Sequence changes in a minibinder against anosmin-1

The binder covers one face of a beta sheet and an adjoining loop on a fibronectin type-III domain of human anosmin-1. The sheet mixes basic side chains with small polar and hydrophobic ones, and the loop carries a histidine between two serines.

Target sequence: PTRPLEVGAPFYQDGQLQVKVYWKKTEDPTVNRYHVRWFPEACAHNRTTGSEASSGMTHENYIILQDLSFSCKYKVTVQPIRPKSHSKAEAVFFTTPPC

Starting binder, a helical protein of 94 residues: SEEDEEYESVEEFIADVERRLKRYVKEDGLDEEDAERVISLLKKLESGEEEFNVSSPEEREELVWEVANIALNDFEEGLDSGEYIEEYIRNLRR

Co-folded model of the target and the binder:
Amino acid sequence: PTRPLEVGAPFYQDGQLQVKVYWKKTEDPTVNRYHVRWFPEACAHNRTTGSEASSGMTHENYIILQDLSFSCKYKVTVQPIRPKSHSKAEAVFFTTPPC
Amino acid sequence: SEEDEEYESVEEFIADVERRLKRYVKEDGLDEEDAERVISLLKKLESGEEEFNVSSPEEREELVWEVANIALNDFEEGLDSGEYIEEYIRNLRR
């Protein structure tokens, strides 16, 4: 019952640290989108810029995460969205490099 | 899958969301005001009390499923979702 989420190596584009998260699309045809949240759970300093979770919505089997802080452990959740049911999100973690 | 839960109606789902959020307030330290805000928003969305940019009852129902699913996951992750959910709903309007 697990759909493994995979995380690519962090990279820079447009002056921002970015990370790709990807997964296999579900075979359930009623799933039309994935709601994604990501947020730092721990950073090298107690200071984090904004402790609010970030979000995105995608109809693809991947998303490029932005608005990332350096030297933080992030949790990412990916939730399939479909009618008439509640689906639990899958989660994965990654750590951002230092600045 | 085994993690998915099915419901007979959107009303049944909202009732279950309400029960879960109240449990999280009691047992997991979820902020009661935040939980009540989200529950109120879901009920207003479902009933049509708020003006939303939807063109049919079916579209409104799909929106309720979407918002309720997002809210439940956020609260299960320990996020303070009330303001996020309000903004999410607001941004669905074009």
């Amino acid at each position: 019952p697990t759909r493994p989420l995979e995380v690519g190596a962090p990279f820079y584009q447009d002056g921002q640290l970015q990370v790709k998260v990807y997964w296999k699309k579900t075979e359930d045809p009623t799933v039309n989108r994935y709601h994604v949240r990501w947020f730092p759970e721990a950073c090298a300093h107690n200071r984090t810029t904004g402790s609010e979770a970030s979000s995105g919505m995608t109809h693809e089997n991947y998303i490029i995460l932005q608005d990332l802080s350096f030297s933080c452990k992030y949790k990412v959740t990916v939730q399939p969205i479909r009618p008439k049911s509640h689906s639990k999100a899958e989660a994965v973690f990654f750590t951002t490099p230092p600045c | 899958s085994e993690e998915d839960e099915e419901y007979e109606s959107v009303e049944e789902f909202i009732a279950d969301v309400e029960r879960r959020l109240k449990r999280y307030v009691k047992e997991d330290g979820l902020d009661e005001e935040d939980a009540e805000r989200v529950i109120s928003l879901l009920k207003k969305l479902e009933s049509g009390e708020e003006e939303f940019n939807v063109s049919s009852p079916e579209e409104r129902e799909e929106l309720v499923w979407e918002v309720a699913n997002i809210a439940l996951n956020d609260f299960e992750e320990g996020l303070d979702s009330g303001e996020y959910i309000e903004e999410y709903i607001r941004n669905l309007r074009r």

Every structure here, and every gain, loss or tie in binding, is a computed estimate rather than a measurement. Each design makes one change to the parent sequence, meaning the best binder so far.

Y88->D changes a helix 4 tyrosine that rests on target M57. Relative to the parent sequence, it seems in the model to disfavor complex formation. The aspartate forms a salt bridge with target R37 and a hydrogen bond to S55, but binder Y84 loses target H35. The new polar contacts probably do not repay the lost packing.

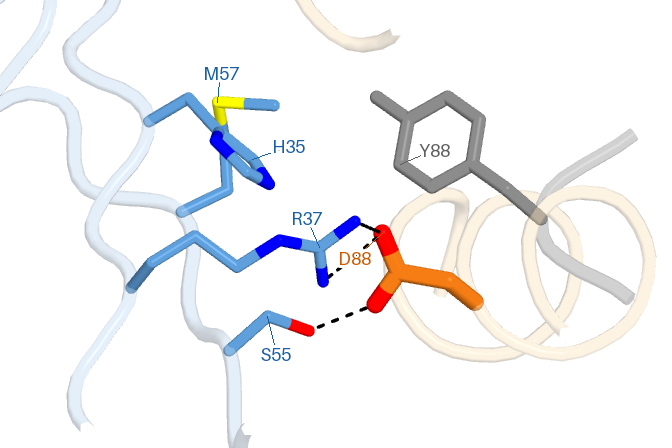
Y88->D with target H35, R37, S55 and M57, showing the old side chain in gray, the new in orange and target residues in blue. Only one of the repeated predictions is pictured each time, with dashes for its possible hydrogen bonds; the text counts only contacts that most of the models share.

E77->M replaces a helix 3 glutamate that pairs with target K75 and lies against target T77. The change is informative because predicted binding hardly moves, and the parent sequence stays. Methionine keeps the threonine contact without the salt bridge, suggesting that the charge is dispensable.

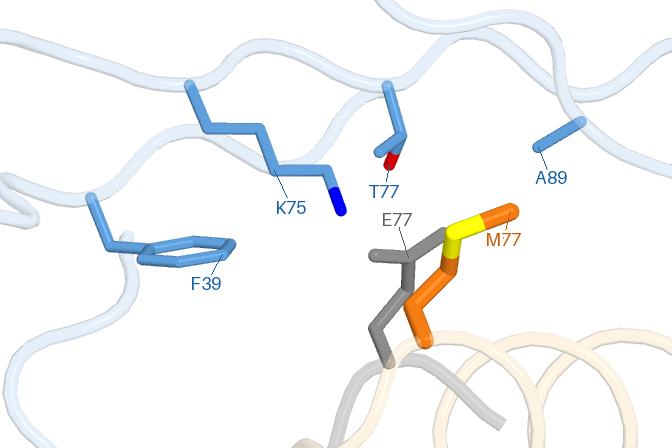
E77->M with target F39, K75, T77 and A89.

Y84->D removes a helix 4 ring that lies across target H35, R37 and S55 and hydrogen-bonds to the histidine and serine. Introducing it is expected to lower binding. Aspartate finds no lasting partner despite the nearby arginine, and is probably too short and polar to cover this patch.

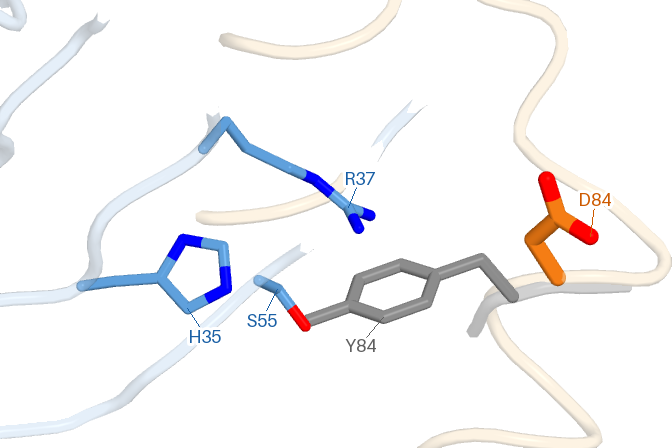
Y84->D with target H35, R37 and S55.

Y84->E puts a longer acid in place of the same ring over target H35, R37 and S55. This variant is one to drop, with weaker modelled binding. Glutamate also makes no stable contact, so extra reach does not appear to make negative charge a substitute for packing.

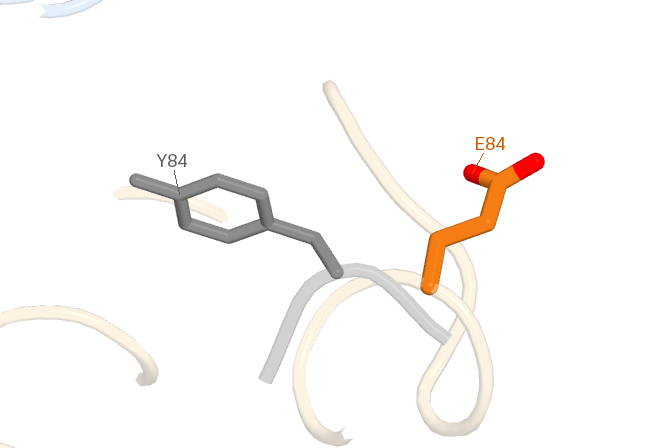
Y84->E, with the earlier binder superimposed on the new pose and no target residue near enough to draw.

L79->V shortens a binder loop residue that touches target F39 and A53. The computed effect on binding, judged against the parent sequence, is a reduction. Valine keeps the phenylalanine but loses the alanine, likely because spanning both takes leucine's length.

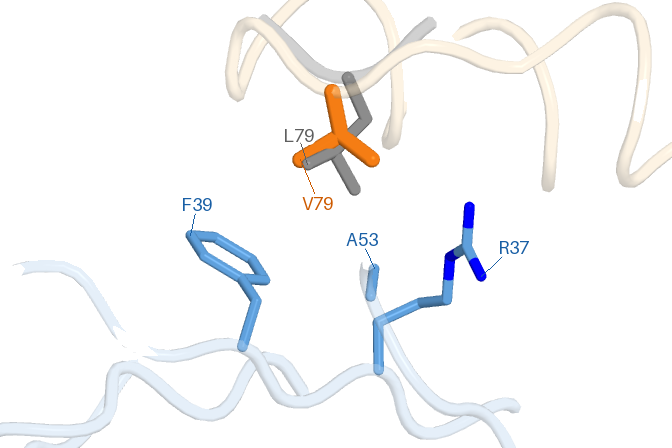
L79->V with target R37, F39 and A53.

I70->Y changes a helix 3 isoleucine seated on target H35. Compared with the parent sequence, it is predicted to disfavor complex formation strongly. Tyrosine still meets that histidine, and binder N69 gains a hydrogen bond to target Q79, so the contacts do not explain the loss. The larger ring may fit poorly between helix and sheet.

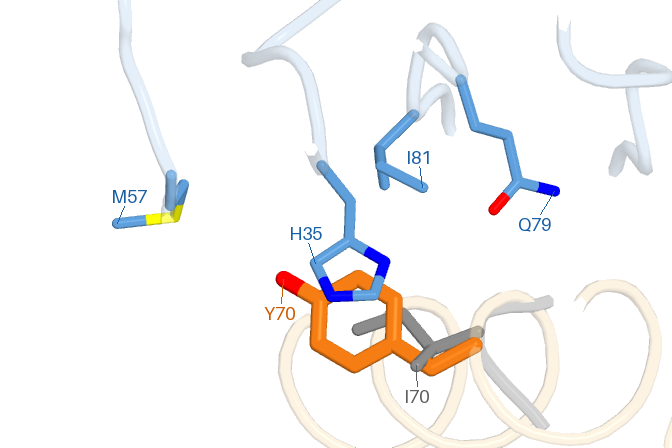
I70->Y with target H35, M57, Q79 and I81.

L72->F replaces a helix 3 leucine that leans on target H86. It deserves a note because it impairs computed binding. Phenylalanine touches the same histidine, while binder D4 loses its hydrogen bond to target S87. The added bulk may disturb how the target loop sits.

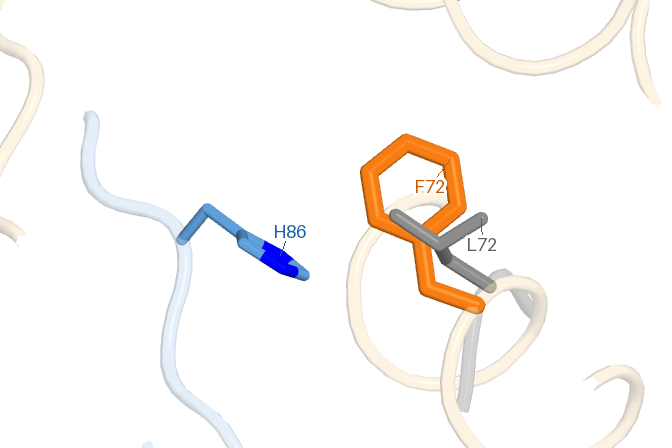
L72->F with target H86.

Y84->L gives an aliphatic side chain to the position where tyrosine contacts target H35, R37 and S55. Introducing it is predicted to raise binding, and this design becomes the parent sequence. Leucine gives up the tyrosine's hydrogen bonds and settles against target R37 and A53, while binder D80 gains a hydrogen bond to target S51. A compact nonpolar group plausibly suits the arginine's hydrocarbon stem and lets the neighboring binder loop approach.

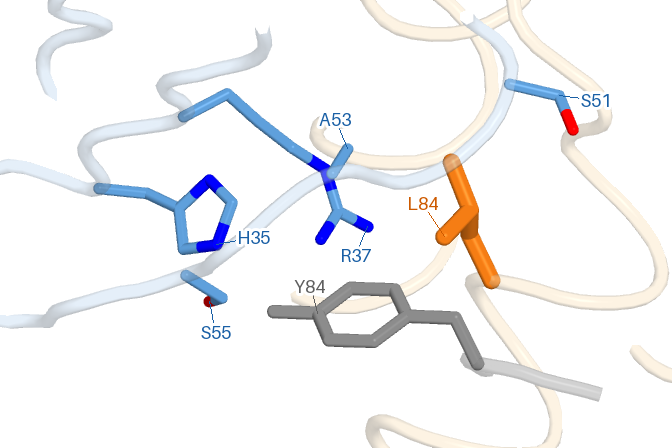
Y84->L with target H35, R37, S51, A53 and S55.

F13->Y adds a hydroxyl to a helix 1 ring that abuts target H86. The variant is dropped, as its predicted binding is much worse. Tyrosine keeps the contact and adds a hydrogen bond to the histidine, but nearby bonds rearrange. Binder N73 trades target T77 for Q79 and H86, and binder D4 loses its bond to target S87. Accommodating the hydroxyl may cost more than its bond returns.

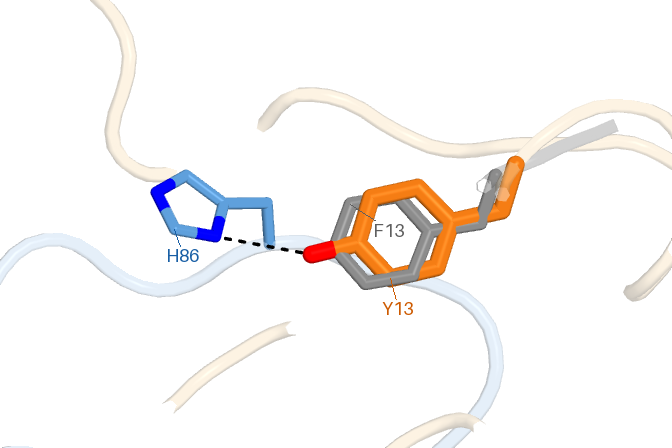
F13->Y with target H86.

E77->N puts a short amide where glutamate reaches target K75 and T77. Against the parent sequence, the modelled effect is a reduction in binding. Asparagine touches target F39 and hydrogen-bonds to the lysine, but leaves the threonine. Since methionine was tolerated without a charge, the lost threonine contact is a likelier cause than the lost salt bridge.

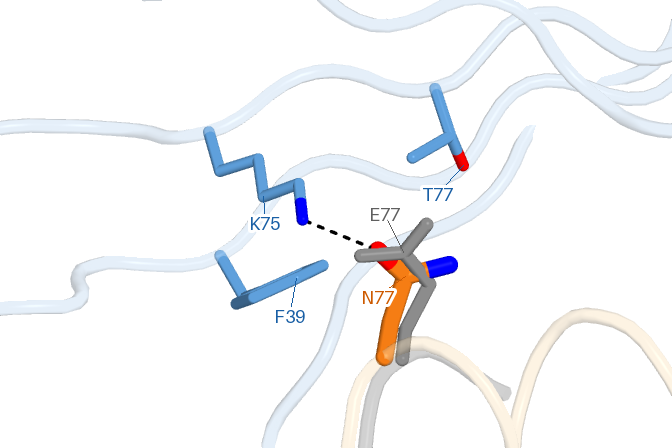
E77->N with target F39, K75 and T77.

L84->I moves the branch point of the leucine lying on target R37 and A53. Relative to the parent sequence, the prediction is that complex formation is heavily disfavored. Isoleucine retains only the arginine, and the bond from binder D80 to target S51 disappears. Shape appears to matter here beyond hydrophobicity alone.

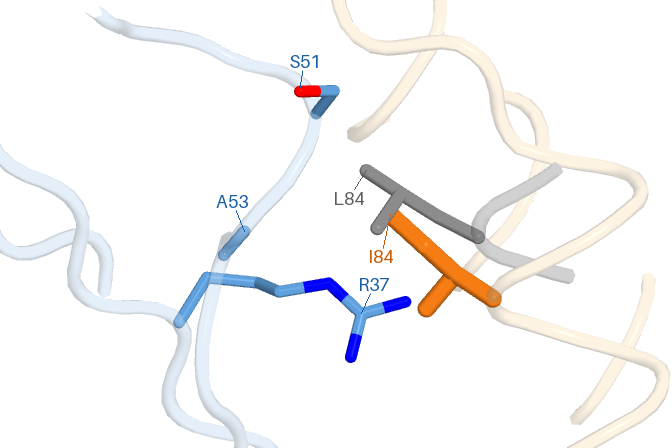
L84->I with target R37, S51 and A53.

K26->R exchanges basic residues at a helix 1 site with no lasting target contact. The point of interest is that expected binding stays about level, so the change is not kept. Arginine does not engage the target either, which probably accounts for the tie, although binder D80 loses its bond to target S51.

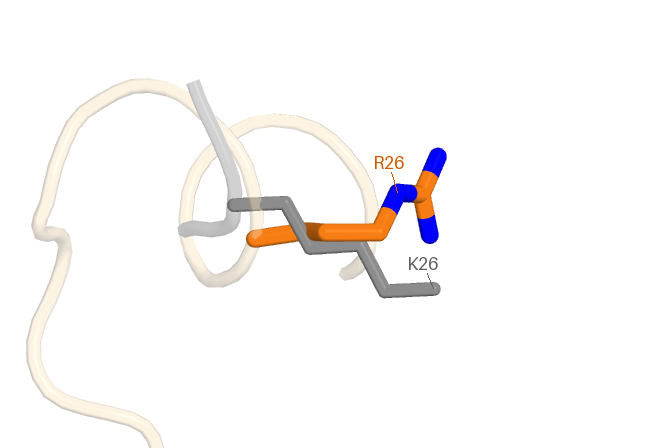
K26->R, with no target residue close enough to show.

E77->L places a branched hydrocarbon where glutamate meets target K75 and T77. Introducing it is predicted to leave binding intact, and the parent sequence is retained. Leucine nestles against target F39, K75 and T77, so nonpolar contact seems able to stand in for the ion pair.

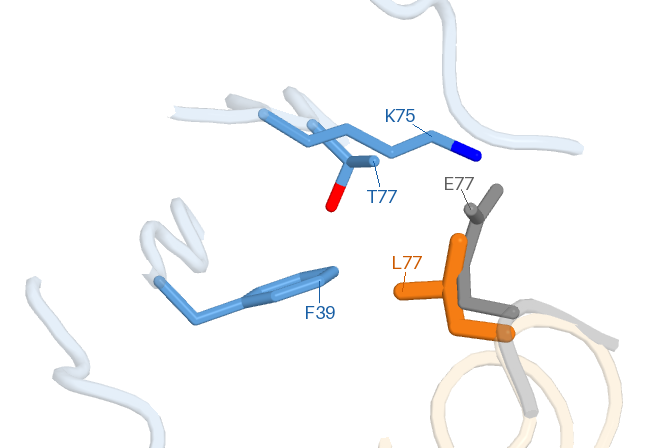
E77->L with target F39, K75 and T77.

Y24->D replaces a helix 1 tyrosine that has no stable contact with the target. This variant is a keeper, with better computed binding, and becomes the parent sequence with Y84->L still in place. The aspartate also stays off the target. Elsewhere, binder E77 gains packing against target F39 and K75, and binder L79 reaches target G50, while binder D80 loses a hydrogen bond to target S51. The benefit looks indirect, perhaps from a shift in helix packing or from added negative charge opposite a basic surface.

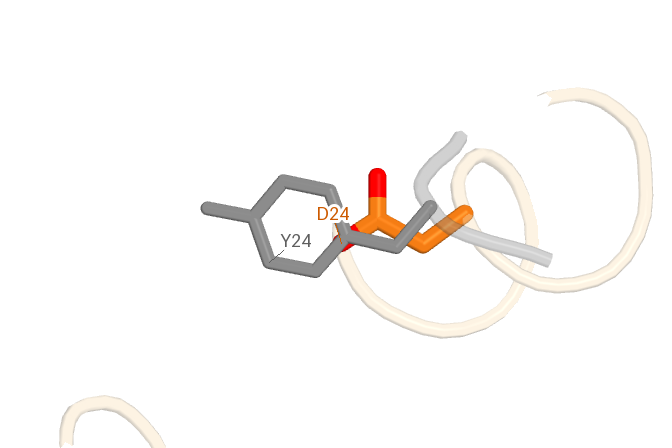
Y24->D, with no target residue within drawing distance.

W65->Y shrinks a helix 3 aromatic that lies along target K84 and S85. Judged against the parent sequence, the predicted effect is a large reduction in binding. Tyrosine holds only the lysine, binder D4 comes away from target S87, and binder F13 from target H86. The broad indole probably helps seat this whole target loop.

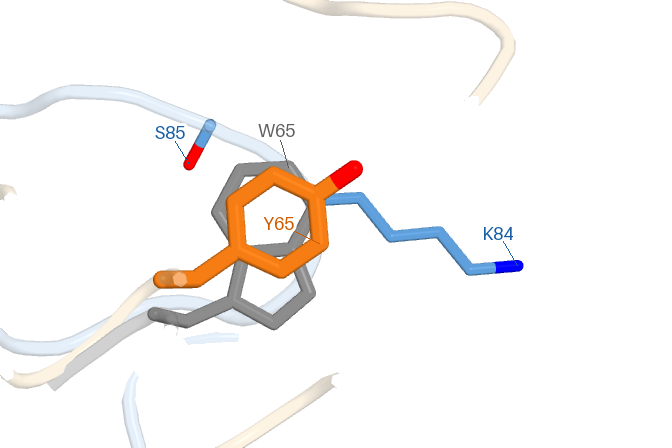
W65->Y with target K84 and S85.

E83->R reverses the charge of a helix 4 residue that touches target S51. In the model it seems to leave complex formation about where the parent sequence has it, and it is not carried forward. Arginine makes no persistent contact, and binder D80 loses contacts with target G50 and S51, suggesting that this rim contributes little.

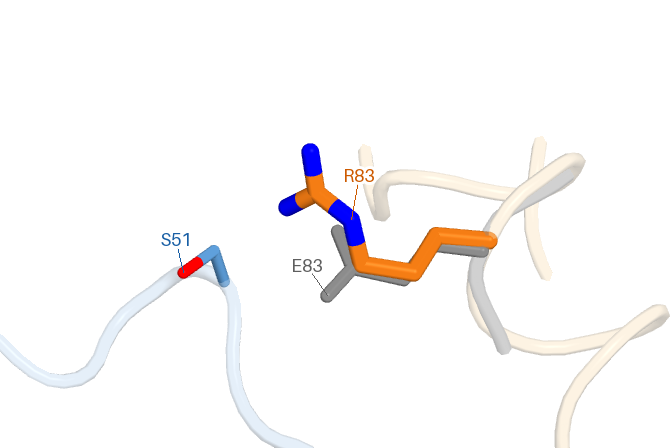
E83->R with target S51.

The best design overall carries Y84->L and Y24->D. Its predicted binding is far better than that of the starting binder, and its interface is modelled with confidence.

Final sequence: SEEDEEYESVEEFIADVERRLKRDVKEDGLDEEDAERVISLLKKLESGEEEFNVSSPEEREELVWEVANIALNDFEEGLDSGELIEEYIRNLRR

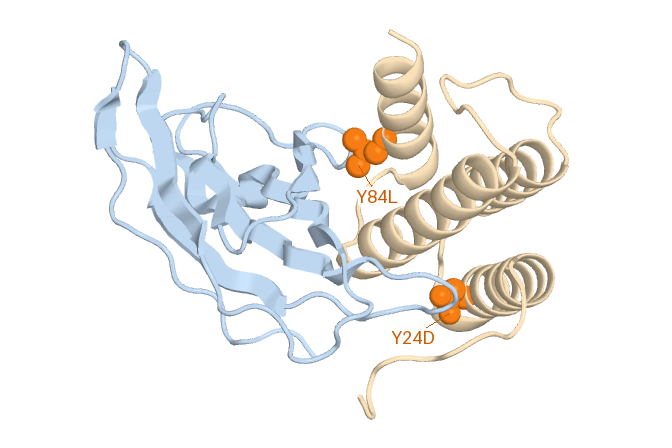
The whole final complex, with the target in pale blue, the binder in pale orange and side chains that differ from the start as orange spheres.

The predictions favor a binder that fits closely around the target loop from K84 to S87. On the binder, that means tryptophan at 65, with phenylalanine at 13 and leucine at 72 against target H86. A smaller ring at 65, a hydroxyl at 13 and an aromatic at 72 are each disfavored. Binder N69 hydrogen-bonds to this loop, and binder D4, E66 and D74 pair with target R82, R33 and R37 respectively, though no change tests these positions.

Over the sheet, the predictions favor aliphatic binder residues of particular shapes: isoleucine at 70 on target H35, leucine at 79 on target F39, and leucine at 84 on target R37 and A53. They argue against tyrosine at 70, valine at 79, acids or isoleucine at 84, and aspartate at 88. Binder position 77 accepts glutamate, methionine or leucine, all of which reach target T77, whereas asparagine falls short. Away from the interface, aspartate is preferred to tyrosine at 24. Within it, a new hydrogen bond or salt bridge is a poorer guide to predicted binding than a side chain that fits.